# Mutating a minibinder against sulfurtransferase TusB

The target was the sulfurtransferase TusB from Gammaproteobacteria.

Target sequence: MTKKTLHLIFSLDGWQKAKPLLDSDDKVLFLQDAVYQLQANLAIETTSLYAREIDVSARNINPADNITIIDDATWVELTTAAHNVISW

Starting binder sequence: NNSDLEVSDEELKEIMADILRARAEYLEKHNPPPYSSGKVKFSKEFYDMLDDIFEKYKDKIIPPDKMQFILNFIKLLQ

Co-folded model of the target and the binder:
């Protein structure tokens, strides 16, 4: 029943384009320079938010508690579980 | 059981993980940390790395739906 889109966000510009298109059951994974968005509070509380461990560590970013830090094995699991995957 | 000749769901996940590892190696070599933002243009070197990954499954059948899933996944990573 529930559509589940996984949004891969690779840049700050990508986040701006994806943000207005999110559904409440979607998942968002911040990658590479997009993790800089996580230095500030996000105004989205109904969407599952993820960040890649290597990317936040490399940039010395400590996301808020509502951001789940994941490894690549979890990224694969999220991808296979999603109804579709969009990269931004 | 002829299903042992086909790439399983677990093997699909293993292929995807190998692709992510190859991407990370490629980026570290060509776009060292901190990683540049945006799209990544892959060269012949990256596609040769993918060939090595698929060589591990040369004696198995990758069903068309799983093959399309893998190709779409690679496309998403560019």
């Amino acid at each position: 029943m529930t559509k589940k889109t996984l949004h891969l966000i690779f840049s700050l510009d990508g986040w701006q384009k994806a943000k207005p298109l999110l559904d409440s059951d979607d998942k968002v994974l911040f990658l590479q320079d997009a993790v800089y968005q996580l230095q500030a509070n996000l105004a989205i509380e109904t969407t599952s938010l993820y960040a890649r461990e290597i990317d936040v560590s490399a940039r010395n970013i400590n996301p808020a508690d509502n951001i789940t830090i994941i490894d690549d094995a979890t990224w694969v699991e999220l991808t296979t579980a999603a109804h579709n995957v969009i990269s931004w | 059981n002829n299903s042992d000749l086909e790439v399983s769901d677990e093997e699909l996940k293993e292929i995807m993980a190998d692709i992510l590892r190859a991407r990370a190696e490629y980026l570290e070599k060509h776009n060292p940390p901190p990683y540049s933002s945006g799209k990544v243009k892959f060269s012949k070197e990256f596609y040769d790395m993918l060939d090595d990954i698929f060589e591990k499954y040369k004696d198995k059948i990758i069903p068309p739906d799983k093959m399309q899933f893998i190709l779409n996944f690679i496309k998403l990573l560019q």

All structures and changes in binding were computed predictions, and none was checked by experiment.

## 1. A24S

A24S, in binder helix 1, was predicted to strengthen binding greatly. The starting design could not be placed reliably on TusB, whereas this variant took up a defined position, with Ser24 hydrogen bonding to target Arg52. Alanine's methyl group cannot make that bond, so the added hydroxyl may have helped to locate the helix. The mutation was carried forward.

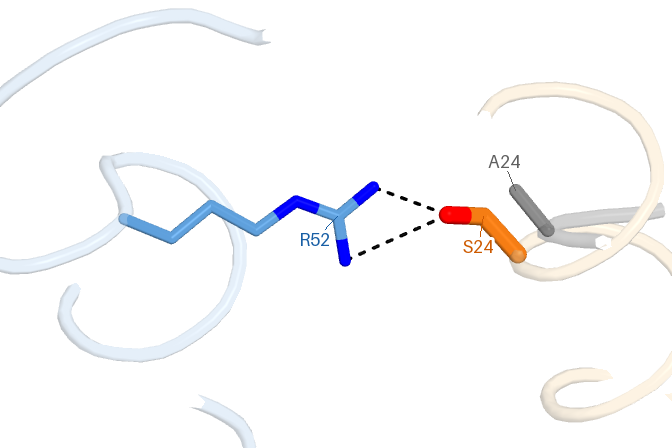
A24S beside target Arg52, with the old side chain in gray, the new one in orange and the target in blue. The close-ups each come from a single predicted structure, whose polar contacts are dashed; the text counts only contacts that most of the models share.

## 2. L20F, P34K and S37F

The variant combining L20F, P34K and S37F ranked far worse than the best design so far. Leu20 in helix 1 had rested against target Asp72 and Trp75, while binder loop residues Pro34 and Ser37 had only grazed the surface around target Asp33. No reliable complex remained. Phenylalanine may have been too bulky for the leucine site, but its effect could not be separated from the loop changes.

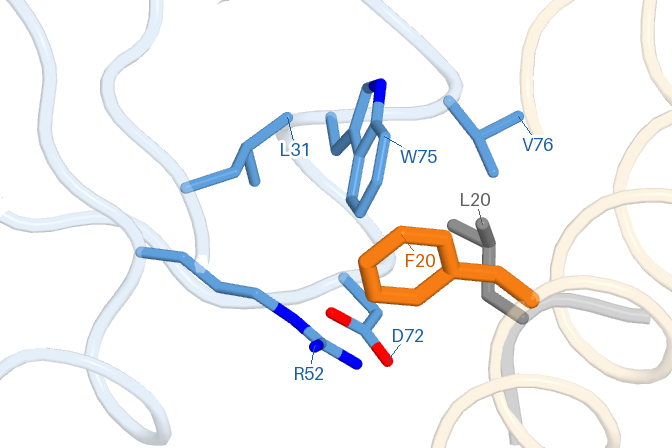
L20F overlaid on the earlier design's pose, near target Arg52, Asp72, Trp75 and Val76.

## 3. S36K

The loop mutation S36K was expected to reduce affinity. Ser36 had made a hydrogen bond to target Arg59 and a backbone-to-backbone bond with target Asp33. Lys36 kept neither and only brushed Asp33. A long, positively charged side chain probably suited the neighborhood of Arg59 less well than a small hydroxyl, and serine was retained.

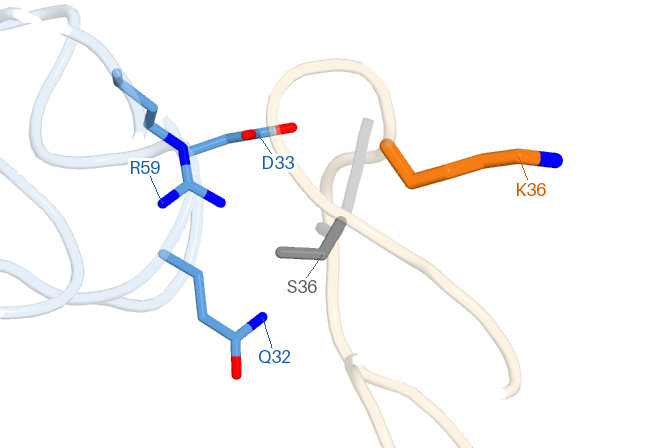
S36K with target Gln32, Asp33 and Arg59.

## 4. M16Q, R23K and S24N

Together, M16Q, R23K and S24N in helix 1 were predicted to diminish binding sharply. Met16 had lain against target Val76, Thr79 and Thr80. Arg23 had contacted target Phe10 and hydrogen bonded to Gln32, and Ser24 had bonded to target Arg52. The variant had no dependable placement. Putting a polar amide on the methionine's largely nonpolar patch was one plausible cause, and disturbing the hydrogen bonds was another.

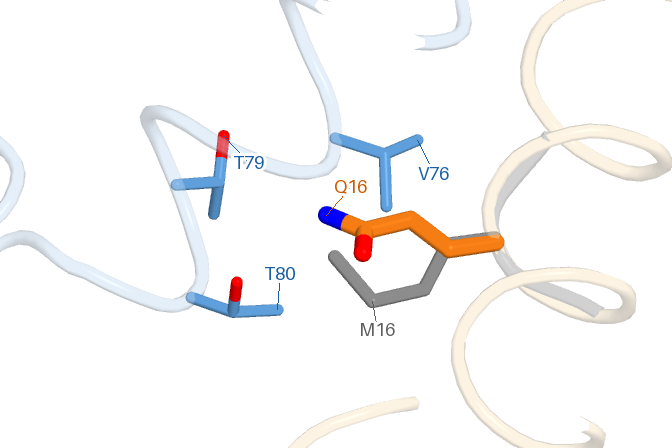
M16Q overlaid on the earlier design's pose, with target Val76, Thr79 and Thr80.

## 5. F73Y

With F73Y alone, the binder was predicted to bind far more weakly. Phe73 in helix 3 had packed against target Thr79, and with tyrosine there the complex could no longer be modelled with confidence. The two side chains differ by just a hydroxyl, which suggested that the tip of the ring had little room for a polar group, either against TusB or within the binder itself.

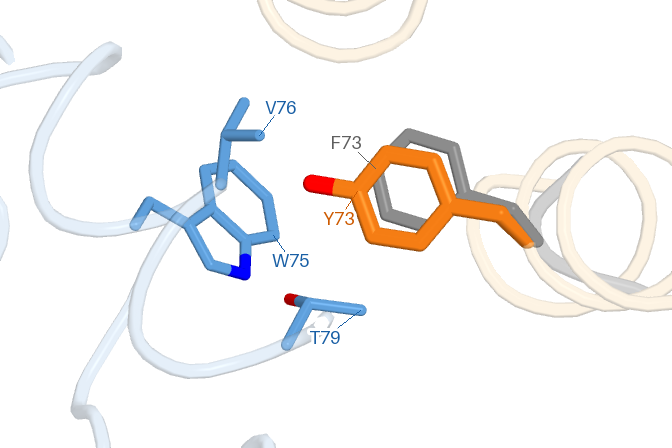
F73Y with target Trp75, Val76 and Thr79.

## 6. G38S

G38S, in the binder loop, ranked worse than the best design so far. Gly38 had made only marginal contact with target Phe10 and Gln32, while Ser38 sat against target Phe10 and Ser11. This closer contact did not explain the result. Glycine allows backbone angles that serine disfavors, so the cost may have lain in the shape of the loop.

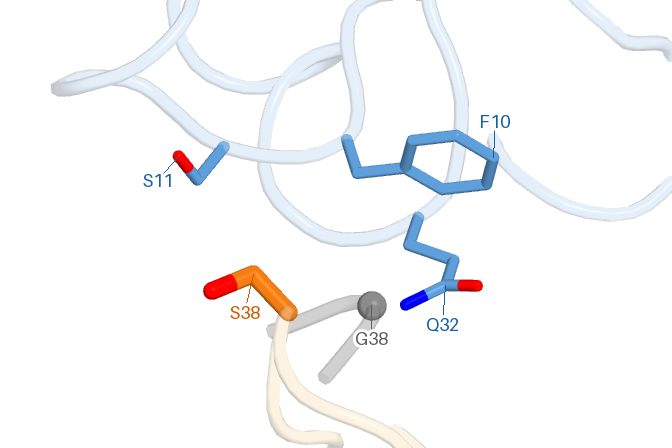
G38S with target Phe10, Ser11 and Gln32.

## 7. Y35K

Another loop mutation, Y35K, was predicted to weaken binding severely. Tyr35 had only skimmed target Asp33, yet the lysine variant lacked a well-defined position on TusB. So slight a contact could not account for the size of the loss. The aromatic ring may have supported the loop, and any attraction between lysine and Asp33 was apparently no substitute.

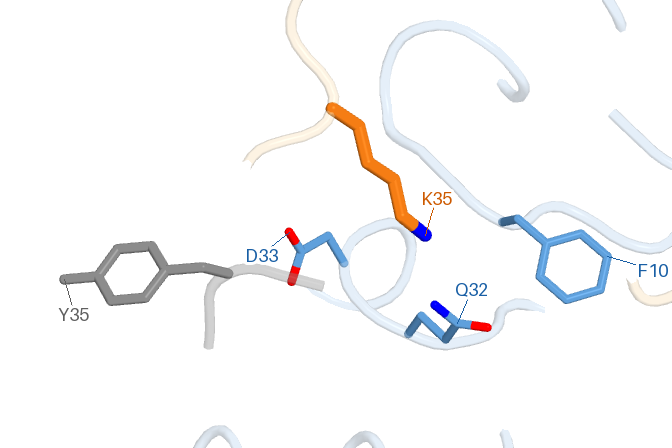
Y35K overlaid on the earlier design's pose, with target Phe10, Gln32 and Asp33.

## 8. K13Q, F73W and L76R

K13Q, F73W and L76R, made together, were expected to reduce affinity greatly. Lys13 in helix 1 had formed a salt bridge with target Glu77 and lain along Val76 and Thr80. In helix 3, Phe73 had met target Thr79, and Leu76 had covered the target strand from Val85 to Ser87. No credible arrangement of the two chains survived. Losing the charge pair, enlarging the ring or adding a bulky charge by the strand could each have contributed.

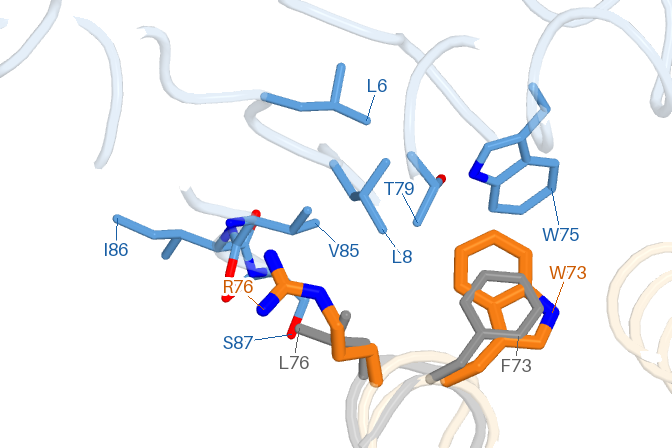
L76R and F73W overlaid on the earlier design's pose, near target Leu8, Trp75, Thr79 and Val85.

## 9. L27F

L27F in helix 1 was predicted to diminish binding. Leu27 had scarcely reached target Gln32, whereas Phe27 leaned against it. However, binder Arg23 now lay close to target Arg52. Repulsion between these positive charges may have outweighed the extra packing. The best design so far still carried only A24S.

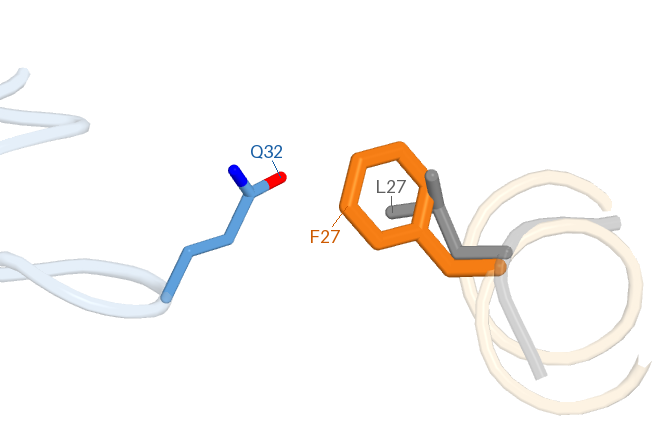
L27F beside target Gln32.

## 10. A17G, L20A and F73V

The combination of A17G, L20A and F73V ranked far worse. Ala17 had lightly touched target Val76, Leu20 had packed against target Asp72 and Trp75, and Phe73 against target Thr79. With all three side chains cut back, the binder's placement became uncertain. Lost nonpolar surface was a likely reason, and glycine may also have destabilized helix 1.

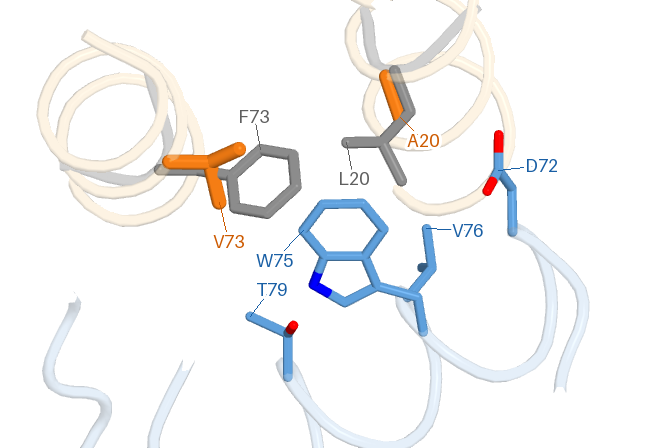
L20A and F73V overlaid on the earlier design's pose, with target Asp72, Trp75, Val76 and Thr79.

## 11. A17L

The A17L variant was predicted to bind more tightly. Where Ala17 had only grazed target Val76, Leu17 reached from helix 1 to pack against target Asp72. The longer side chain probably filled space along the target helix, and leucine also suits a helical backbone. Although binder Pro33 lost its contact with target Ala58, the variant with A24S and A17L became the best design so far.

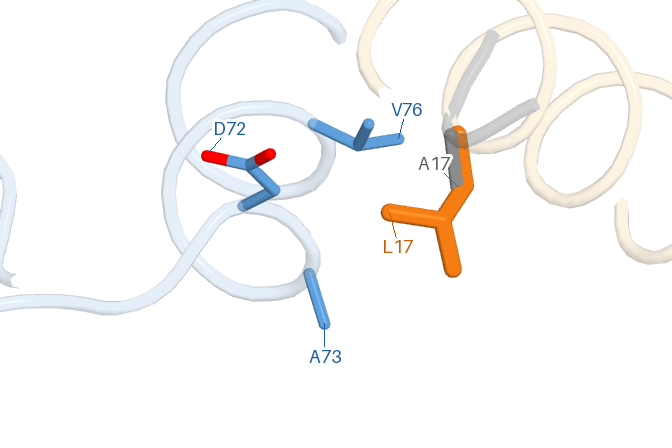
A17L with target Asp72, Ala73 and Val76.

## 12. N2P

N2P left predicted binding about the same. Neither asparagine nor proline made lasting contact with TusB from this loop at the binder's N terminus. Elsewhere, binder Pro33 regained its contact with target Ala58, without evident benefit. The mutation was not kept.

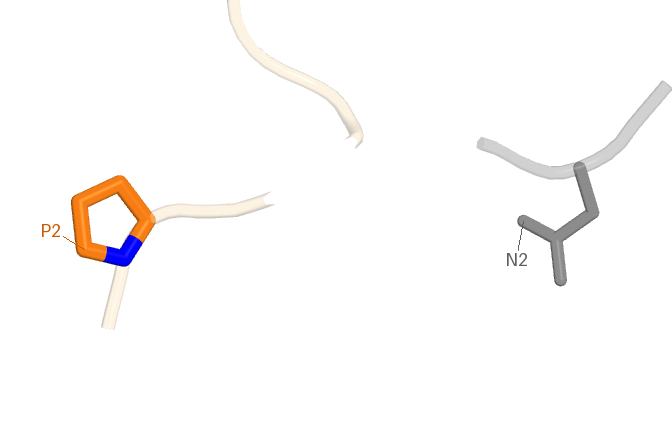
N2P, with the old binder overlaid on the new pose and no target residue near enough to draw.

## 13. E28A, S43D and I61E

A variant with E28A, S43D and I61E ranked about level with the best design so far. Position 28 in helix 1 and loop positions 43 and 61 had no persistent target contacts before or after. Changes of charge away from the interface seemed to matter little in this combination, and none was carried forward.

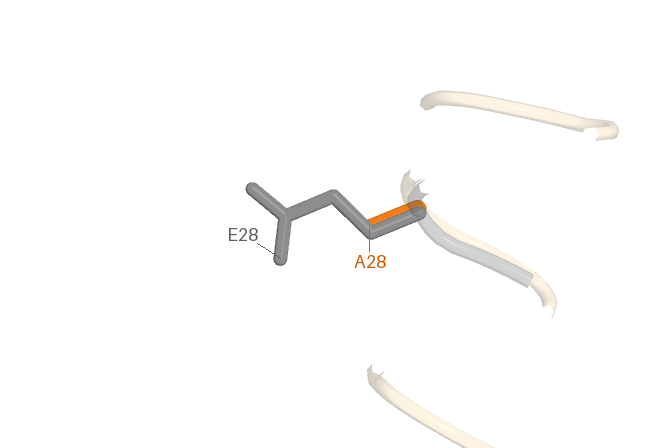
E28A, with no target residue near enough to draw.

## 14. E14Q, D18E and R23E

E14Q, D18E and R23E, all in helix 1, were together expected to enhance affinity. Positions 14 and 18 did not engage TusB in either design. Arg23 had contacted target Phe10 and Gln32, whereas Glu23 formed a salt bridge with target Arg52.

The surrounding contacts shifted too. Leu17 gained packing against target Ala73, Leu27 against target Gln32, and the Leu20 backbone hydrogen bonded to target Arg52. Meanwhile, Ser24 lost its bond to that arginine, Ser37 its contact with target Asp33, and Gly38 its backbone bond with target Phe10. The charge reversal near Arg52 was the most plausible source of the gain, but it was never tried alone. All three mutations were carried forward.

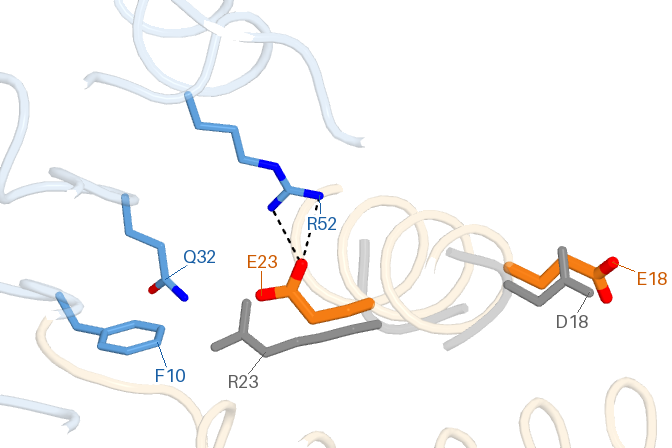
R23E and D18E with target Phe10, Gln32 and Arg52.

## 15. L76K

Predicted binding was essentially unchanged by L76K in helix 3. Leu76 had lain against target Leu8, Val85 and Ile86. Lys76 packed against Val85 alone, but added a hydrogen bond to that residue's backbone and kept its own backbone bond to target Ser87. The new polar contact may have offset the lost packing. Leucine stayed in the design.

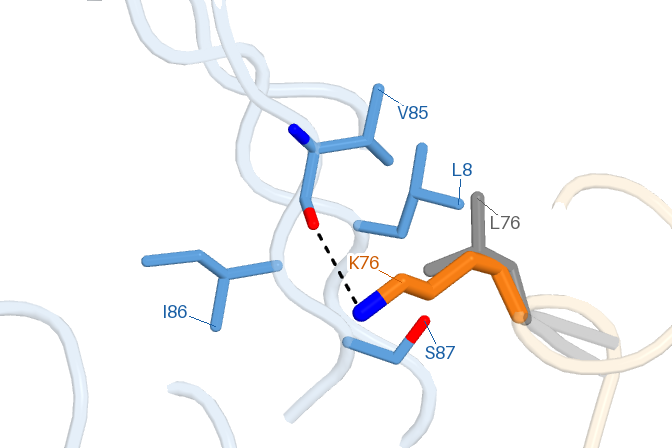
L76K with target Leu8, Val85, Ile86 and Ser87.

## 16. N31I

N31I, in the loop after helix 1, was predicted to weaken binding. Asn31 had brushed target Gln32, and Ile31 made no lasting contact. Nearby, binder Pro33 came away from target Ala58 and Arg59. Asparagine often suits turns that a branched isoleucine does not, so the mutation may have acted by reshaping the loop.

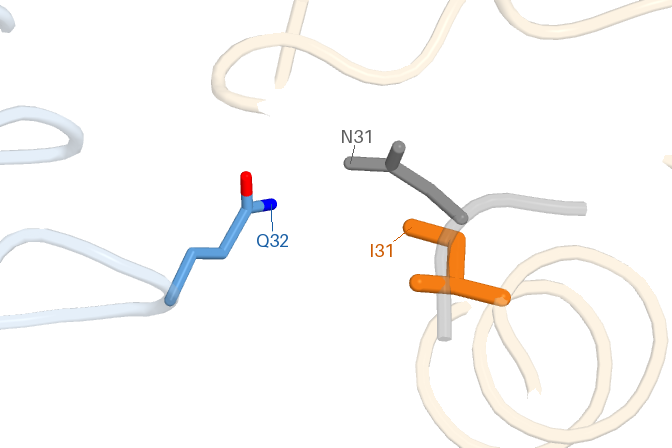
N31I beside target Gln32.

## 17. L20F, E23L and N31H

With L20F, E23L and N31H, the binder was predicted to bind much more weakly. Leu20 had fitted against target Asp72 and Trp75, Glu23 had paired with target Arg52, and Asn31 had just reached target Gln32. The variant yielded no trustworthy complex. Leucine at position 23 could not form the salt bridge, and phenylalanine may again have crowded position 20, although neither effect was isolated.

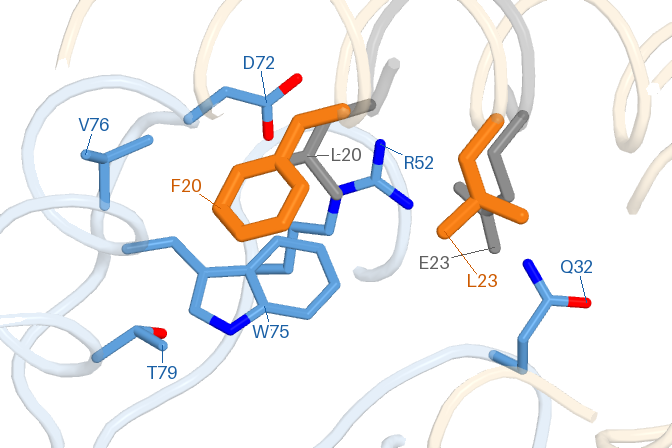
L20F and E23L near target Gln32, Arg52, Asp72 and Trp75.

## 18. M16I, S36N and L77F

M16I, S36N and L77F together ranked far worse than the best design so far. Met16 had spanned target Val76, Thr79 and Thr80, Ser36 had hydrogen bonded to target Asp33, and Leu77 in helix 3 had rested on target Trp75. Although each mutation preserved broad chemical character, the binder no longer had a clear position on TusB. Side-chain shape therefore probably mattered at one or more of these sites.

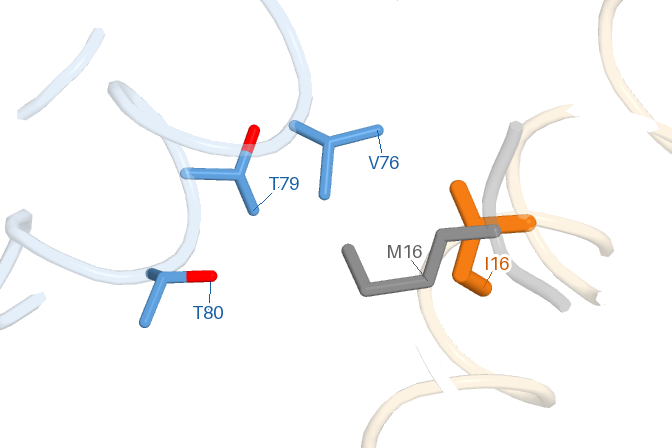
M16I with target Val76, Thr79 and Thr80.

## 19. L20I, S24T and L76A

The set L20I, S24T and L76A was expected to reduce affinity. Ile20 still met target Asp72 and Trp75 but lost the backbone bond to target Arg52, which now bonded to Thr24. Ala76 kept the backbone bond to target Ser87 but none of leucine's packing.

Elsewhere, the Glu23 salt bridge disappeared, as did the contacts of Leu17 with target Ala73 and Leu27 with target Gln32. A new bond from Ser36 to target Arg59 and packing of Phe73 against target Trp75 apparently did not compensate, and the variant was dropped.

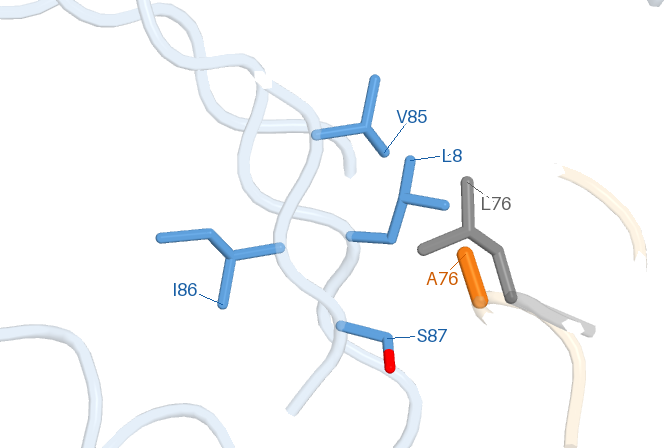
L76A with target Leu8, Val85, Ile86 and Ser87.

## The final design

The best design overall was variant 14, which carried E14Q, A17L, D18E, R23E and A24S. It ranked far better than the starting design, and its interface was predicted with confidence.

Final binder sequence: NNSDLEVSDEELKQIMLEILRAESEYLEKHNPPPYSSGKVKFSKEFYDMLDDIFEKYKDKIIPPDKMQFILNFIKLLQ

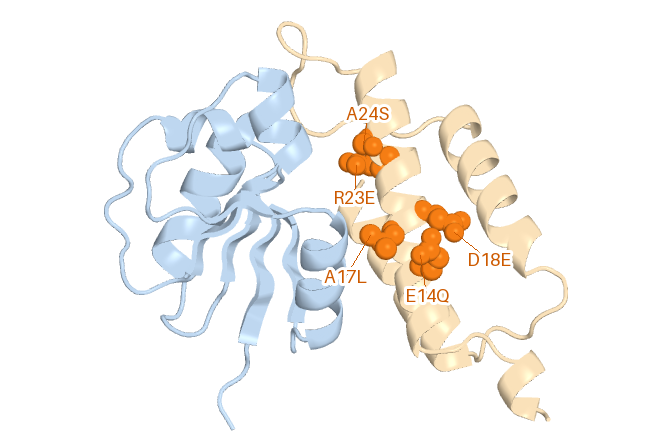
The whole final complex, with TusB in pale blue, the binder in pale orange and the side chains that differ from the start as orange spheres.

## What TusB wants from a binder

The predictions favored well-fitted nonpolar side chains along the target helix from Asp72 to Thr80. Binder Met16, Leu17 and Leu20 supplied them from helix 1, and Phe69, Phe73 and Leu77 from helix 3. Single mutations supported leucine over alanine at position 17 and phenylalanine over tyrosine at position 73. At binder position 76, leucine and lysine served about equally, each packing against target Val85 and keeping a backbone bond to Ser87.

Around this patch, the favored design paired opposite charges: binder Lys13 with target Glu77, and binder Glu23 with target Arg52. That arginine appeared to reward oxygen partners, first the Ser24 hydroxyl and later the Glu23 carboxylate and Leu20 backbone. Binder Leu27 added packing against target Gln32. In the binder loop, Pro33 met target Ala58 and Arg59, the small polar Ser36 bonded to target Asp33, and Lys39 lay against target Phe10.

The predictions argued against replacing binder Asn31, Tyr35, Ser36 or Gly38, even where direct contact was slight, and against an aromatic ring at position 27. They also disfavored changing the size or shape of Met16 and Leu20, though that evidence came only from combined mutations. Changes confined to positions away from the interface brought no predicted gain.